# Shaping a minibinder against CDSB

The binder covers a patch of CDSB, from Mycoplasmopsis, made up of a helical face, the strands and loops beside it, and the start of the chain. This 94-residue minibinder meets the patch with its second and third helices.

Target sequence: MDSLALKVLEWKSEFWEKNNQKLSKFTVPVAIDKDEIYFVNGLLEWKNEYENTGKHFLIDLAKAIDKNGKDVTIKEGIVGIDTSALYKMNLKEFIDKLSDSNWDDRPYLGLADSIKLADYVTKLVNDESSKLIVLKKKNDTCKINMQENE

Starting binder: DKKEKLKEMKEQLKKVKKNAKKLSKKKNPKFDSDADILESLMKVLELFILANPFSDFSKEDKKELKELIDEVIKHFKKALKKFEEEEEDEDDED

Modelled complex:
């Protein structure tokens, strides 16, 4: 397993804090196309309002999978996945903003949660009200503009 | 080029579908080689994002790809459901 997709990843704190209106501390990539990566936010806490959205789900922390396909427990503070928006970013910039230079040691979502993510992303991209949020590098500041894109 | 890309995507989906179908048909499903299953699922996600509403494919091609992707997901869900039932319910039918 050599892909970033389905990994539970963490941003550098300075990056997600500057962008915390849209970004969570945790991110899970769902697709990679050459120079671009698509991802969703991880949830830091569960809120009652999530139960009725059909776009949020809790994950089983004990059923994550390491790079060898073996069960591992996620010990980070993620509790769930938020598929209410899909994000897109340049792949090199995405990797540069990750907290670990060696992201390869981060776990994948467990198989059941990965299947849930696939199902929820399918619903997200077919929903006419869904949003693709493109993160672009700004000059001089490395701050990314948040804008909707079709 | 679009036709070649579409053909390539359909071929990949058919491979993933074959694997998901094999998994769903196992009498005693196990996920001992989760790496291969996760890799197949990652390909489904990638193809869905690239092929569906954010792509330049025709409406008919998008519908065809969506149907293939949905079918693959259903096979994975079926396999997972069987796996969970066998782990938790020891008093199955025969």
């Amino acid at each position: 397993m050599d892909s970033l997709a389905l990994k539970v990843l963490e941003w550098k704190s300075e990056f997600w804090e500057k962008n915390n209106q849209k970004l969570s501390k945790f991110t899970v990539p769902v697709a990679i196309d050459k120079d671009e990566i698509y991802f969703v936010n991880g949830l830091l806490e569960w809120k009652n309002e999530y139960e009725n959205t059909g776009k949020h789900f809790l994950i089983d922390l004990a059923k994550a999978i390491d790079k060898n396909g073996k069960d591992v427990t996620i010990k980070e503070g993620i509790v769930g996945i938020d598929t209410s928006a899909l994000y897109k970013m340049n792949l090199k910039e995405f990797i540069d903003k990750l907290s670990d230079s060696n992201w390869d040691d981060r776990p994948y979502l467990g198989l059941a949660d990965s299947i849930k993510l696939a199902d929820y992303v399918t619903k997200l991209v077919n929903d006419e009200s869904s949003k693709l949020i493109v993160l672009k590098k700004k000059n001089d500041t490395c701050k990314i503009n948040m804008q909707e894109n079709e | 080029d679009k036709k070649e890309k579409l053909k390539e995507m359909k071929e990949q989906l058919k491979k993933v579908k074959k694997n998901a179908k094999k998994l769903s048909k196992k009498k005693n499903p196990k996920f001992d080689s989760d790496a291969d299953i996760l890799e197949s699922l990652m390909k489904v996600l990638e193809l869905f994002i690239l092929a569906n509403p954010f792509s330049d494919f025709s409406k008919e091609d998008k519908k065809e790809l969506k149907e293939l992707i949905d079918e693959v997901i259903k096979h994975f869900k079926k396999a997972l459901k069987k796996f969970e039932e066998e782990e938790e319910d020891e008093d199955d039918e025969d």

All structures here are computed, and every change in binding is a model's prediction about the interface, not a measurement. Each candidate is built on the best design so far and compared with it. Edited positions always belong to the binder.

## Helix 2 and its neighbours

Q: Binder F48 rests on target T122 and V125. True or false: F48L is predicted to favor binding.

A: False; it is predicted to disfavor binding and is set aside. Leucine keeps both contacts and adds target V121, so the contacts alone do not explain the drop.

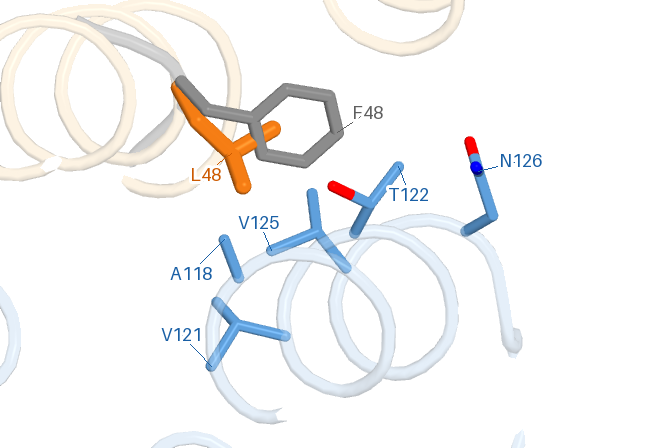
F48L beside target V121, T122 and V125, with the old side chain gray, the new one orange and target residues blue. Each close-up shows one of several predicted models, with close polar atoms joined by dashes; some don't hold up in repeat predictions, and the text doesn't count them.

Q: Binder L38 touches target M1, I65 and Y108, L41 touches S114 and I115, and E46 touches A31. Do L38T, L41Q and E46D compromise predicted binding?

A: Yes, severely, and no reliable pose emerges. Replacing two leucines with polar residues probably weakens the hydrophobic face, though no edit is isolated.

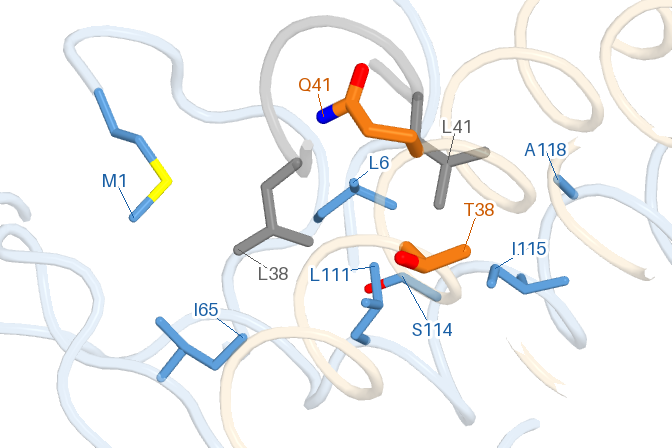
L38T and L41Q, laid onto the earlier pose, near target M1, I65, S114 and I115.

Q: Binder D34 touches target I65 and sits near the like-charged D71, while P53 touches target V125 and K66 touches N126. What is expected of D34N, P53K and K66I?

A: Binding likely improves, and all three carry forward. N34 hydrogen-bonds to the backbone of target G69, K53 forms salt bridges with target D33 and E36, and I66 grazes T122 and V125. Relieving repulsion and pairing charges could both help, but the credit cannot be divided.

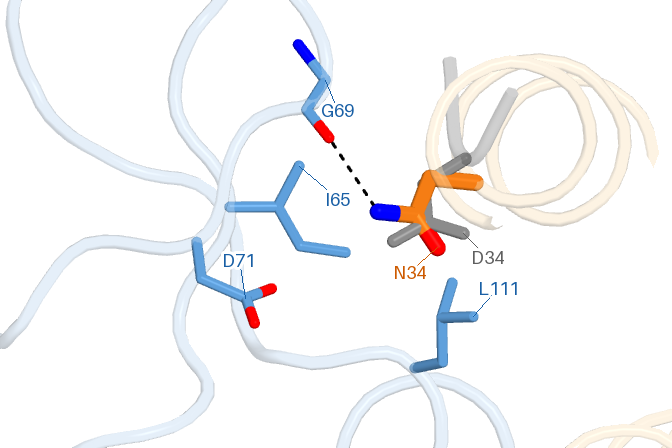
D34N among target I65, G69, D71 and L111.

## The middle of the interface

Q: Binder L45 nestles against target V30, A118 and V121. Does L45W outperform the best design so far in predicted binding?

A: No, it underperforms badly, and the model cannot place it with confidence. Tryptophan is probably too bulky for this space.

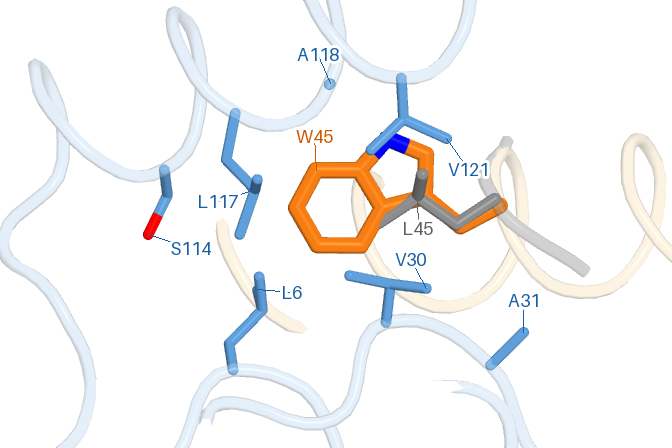
L45W near target V30, A118 and V121.

Q: Besides L45 at that site, binder F31 touches target G69, I66 grazes T122 and V125, and L80 contacts L111, A112 and I115. Is predicted binding weaker or stronger with F31L, L45E, I66T and L80A?

A: Much weaker, with no dependable pose. Burying a charge at 45 is a plausible cause, as is trimming L80.

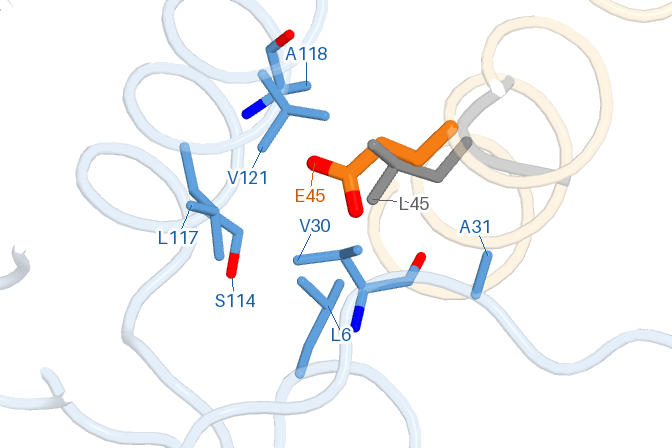
L45E near target V30, A118 and V121.

Q: Binder A35 touches target M1, I49 touches A31 and Y38, I73 touches A118 and D119, and F76 touches I115. In what direction, if any, do A35R, I49G, I73Q and F76N move predicted binding?

A: Sharply downward, leaving the pose uncertain. Three hydrophobic side chains disappear together, which likely strips packing from both helices.

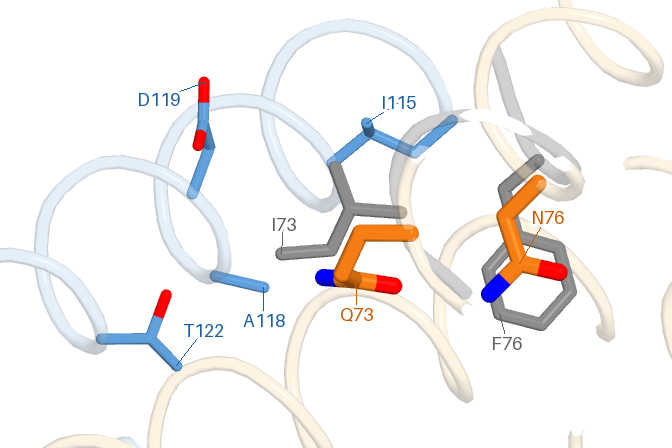
I73Q and F76N, laid onto the earlier pose, near target I115, A118 and D119.

Q: Binder K30 pairs with target D71 and lies near K63, while M42 touches target S3, A5, L6 and Y108. A35 and I73 sit as before. True or false: K30A, A35L, M42Q and I73S are predicted to favor binding.

A: False; they are predicted to disfavor it strongly. A30 and S73 make no lasting contact, and L35 shifts to target K67, N68 and G69. Q42 hydrogen-bonds to the backbone of target A5 but loses S3 and Y108. The losses apparently outweigh the gains.

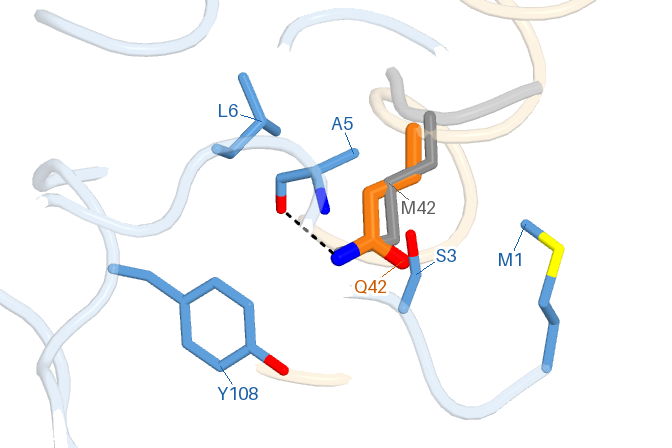
M42Q beside target S3, A5, L6 and Y108.

Q: Binder L45 still meets target V30, A118 and V121. Does L45V compromise predicted binding?

A: Yes, greatly. Valine keeps V30 and A118 but no longer reaches V121. Together with the tryptophan result, this suggests a site that needs a closely matched size and shape.

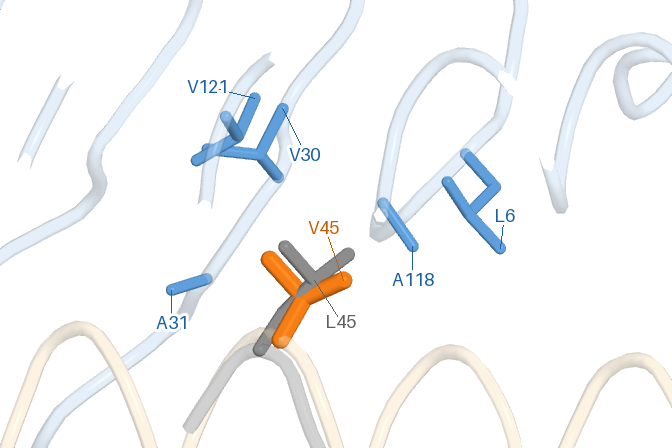
L45V among target V30, A118 and V121.

## The loop around target G69 and the helical face

Q: Binder F31 lies against target G69. What is the expected outcome of F31S?

A: Binding likely improves, and the edit is kept. Serine only brushes target N68, G69 and K70. No new bond explains the gain, but a small polar residue may suit this loop better than a large ring.

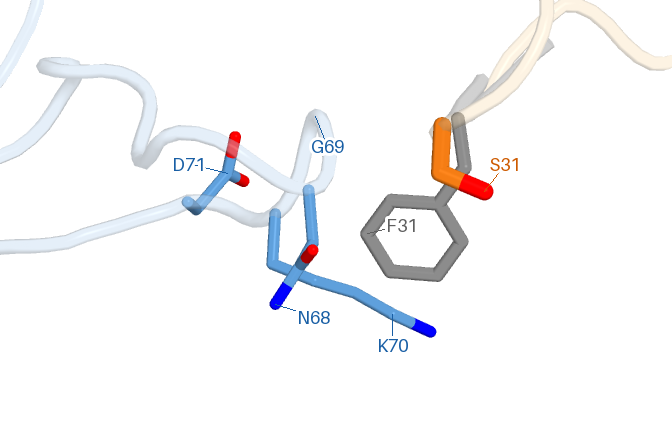
F31S beside target N68, G69 and K70.

Q: Binder M42 covers target S3, A5, L6 and Y108, L45 meets V30, A118 and V121, and E46 grazes A31 and I32. Is it correct that M42Y, L45M and E46D together outperform the best design so far?

A: Incorrect; the candidate is predicted to fall far short. Y42 retains only target A5, M45 trades V121 for L6 and L117, and D46 hydrogen-bonds to the backbone of I32. Poorer fit at 42 or 45 may be responsible.

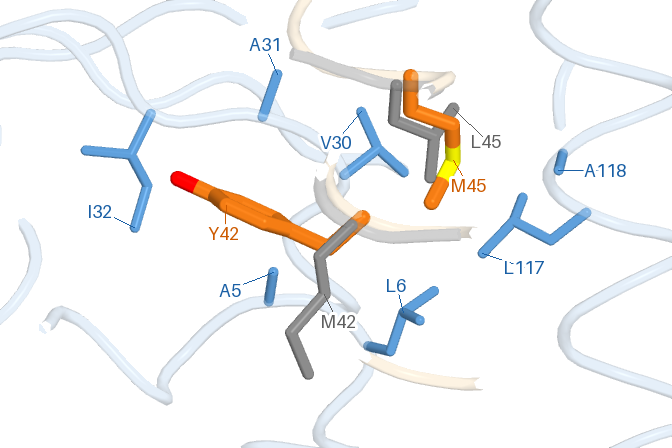
L45M and M42Y near target A5, L6, V30, L117 and A118.

Q: Binder L41 contacts target S114 and I115, F48 contacts V121, T122 and V125, and I73 contacts A118, D119 and T122. Is modelled binding weaker or stronger with L41R, F48M and I73F?

A: Far weaker, and no convincing pose is found. A charge at 41 or a ring at 73 may disrupt the close packing against the target helix.

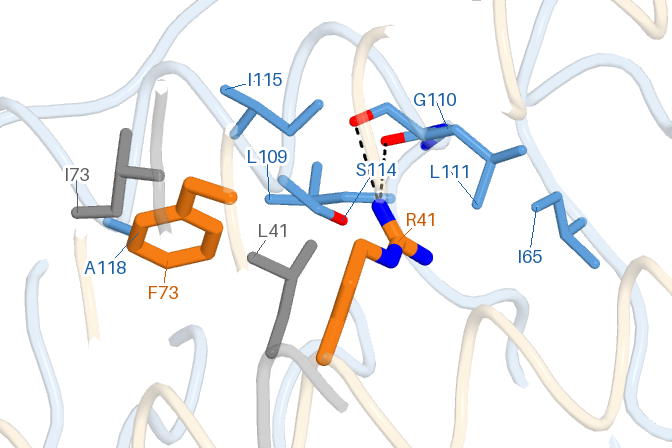
L41R and I73F near target S114, I115 and A118.

Q: Binder S33 has no lasting target contact, while L41, E46 and F48 sit as just described. Which way, if any, do S33F, L41I, E46D and F48L move predicted binding?

A: Strongly upward, and all four carry forward. F33 reaches target L111, I41 adds L6 to S114 and I115, D46 hydrogen-bonds to the backbone of I32, and L48 keeps the same partners. Extra hydrophobic coverage plausibly helps. However, F48L lowered predicted binding alone on an earlier design, and E46D appeared in two poor candidates, so a shared gain does not vouch for each edit.

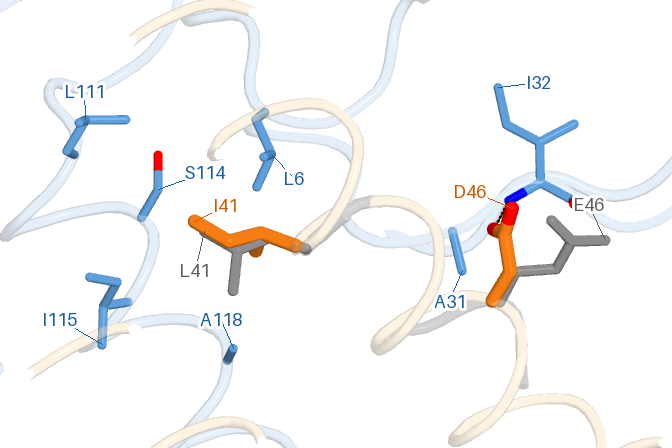
L41I and E46D near target L6, I32, S114 and I115.

## The connecting loop and helix 3

Q: Binder S55, in the loop after helix 2, makes no lasting target contact. True or false: S55K is predicted to favor binding.

A: False; predicted binding is essentially unaffected, and S55 stays. Lysine finds no partner either, which likely explains the tie.

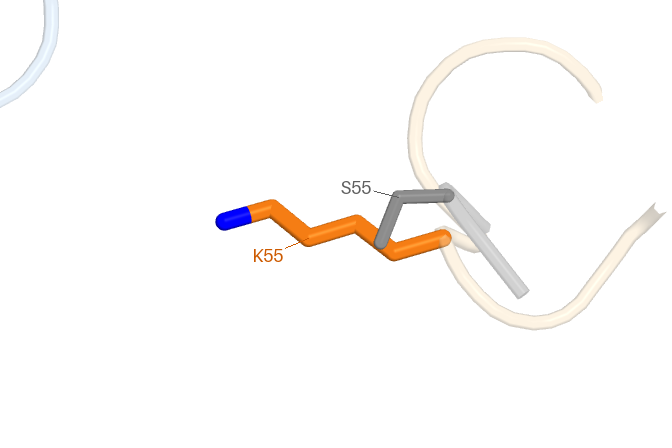
S55K, with no target residue close enough to draw.

Q: Binder L65, in helix 3, also lacks a steady target contact. Does L65P compromise predicted binding?

A: Yes, it does. Proline makes no steady contact either, but it lacks a backbone NH and may distort the helix that presents other interface residues.

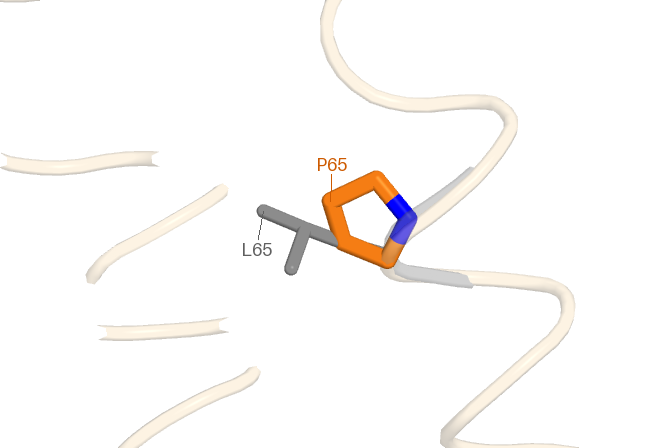
L65P, with no target residue near enough to show.

Q: Binder N52, at the end of helix 2, touches target V125. What is expected of N52K?

A: Binding is likely comparable, and N52 stays. Lysine keeps V125 and adds target N149 but forms no salt bridge, suggesting that this edge contact adds little.

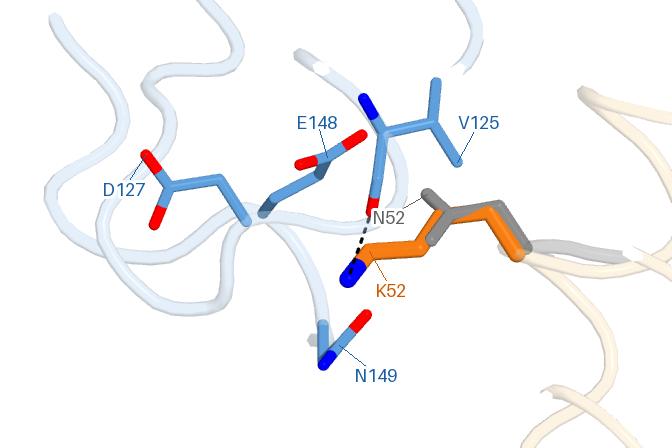
N52K near target V125, D127, E148 and N149.

Q: Binder N52 touches target V125, I69 grazes T122, and I73 contacts A118 and D119. Does a candidate with N52I, I69Q and I73M outperform the best design so far?

A: No, it is predicted to underperform by a wide margin. I52 keeps target V125, Q69 hydrogen-bonds to T122, and M73 trades D119 for I115. Elsewhere, binder D46 loses its hydrogen bond and L80 loses target I115, so the helices may be seated less well.

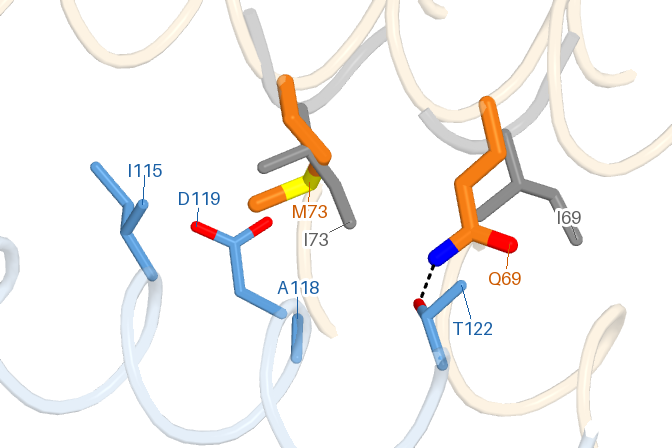
I73M and I69Q near target I115, A118, D119 and T122.

## What this target wants

The best design overall carries F31S, S33F, D34N, L41I, E46D, F48L, P53K and K66I. It has a confidently modelled interface and is predicted to bind far better than the start.

Final binder: DKKEKLKEMKEQLKKVKKNAKKLSKKKNPKSDFNADILESIMKVLDLLILANKFSDFSKEDKKELIELIDEVIKHFKKALKKFEEEEEDEDDED

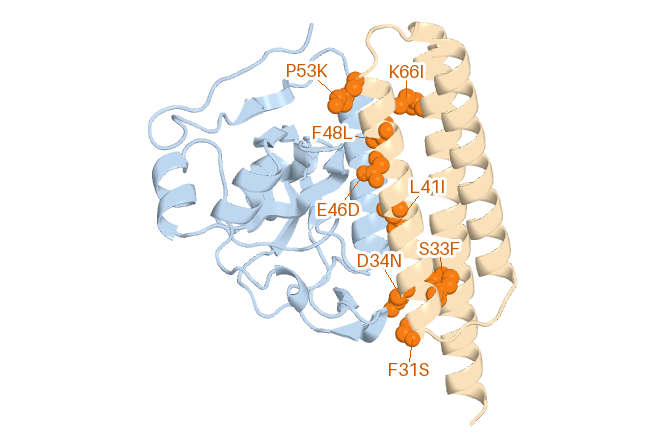
The final complex, with the target pale blue, the binder pale orange and side chains that differ from the start as orange spheres.

The predictions favor a continuous hydrophobic face. On helix 2, binder F33, I37, L38, I41, M42, L45, L48 and I49 cover target L6, V30, A31, Y108 and the helix from L111 to V125. On helix 3, binder I73, F76 and L80 reinforce that cover around target I115 and A118. The clearest preference is leucine at 45, where both a larger and a smaller residue fare far worse alone. Every candidate replacing I73 also fares far worse, though always with other edits.

Around this face, the favored design has a small polar residue at 31, and N34 and D46 hydrogen-bond to target backbone. Binder K30 pairs with target D71, K53 with D33 and E36, K59 with E128, and K77 with D119. Lysine at 52 or 55 makes little predicted difference.

The predictions argue against polar or charged replacements within the hydrophobic face, resizing L45, and proline inside helix 3.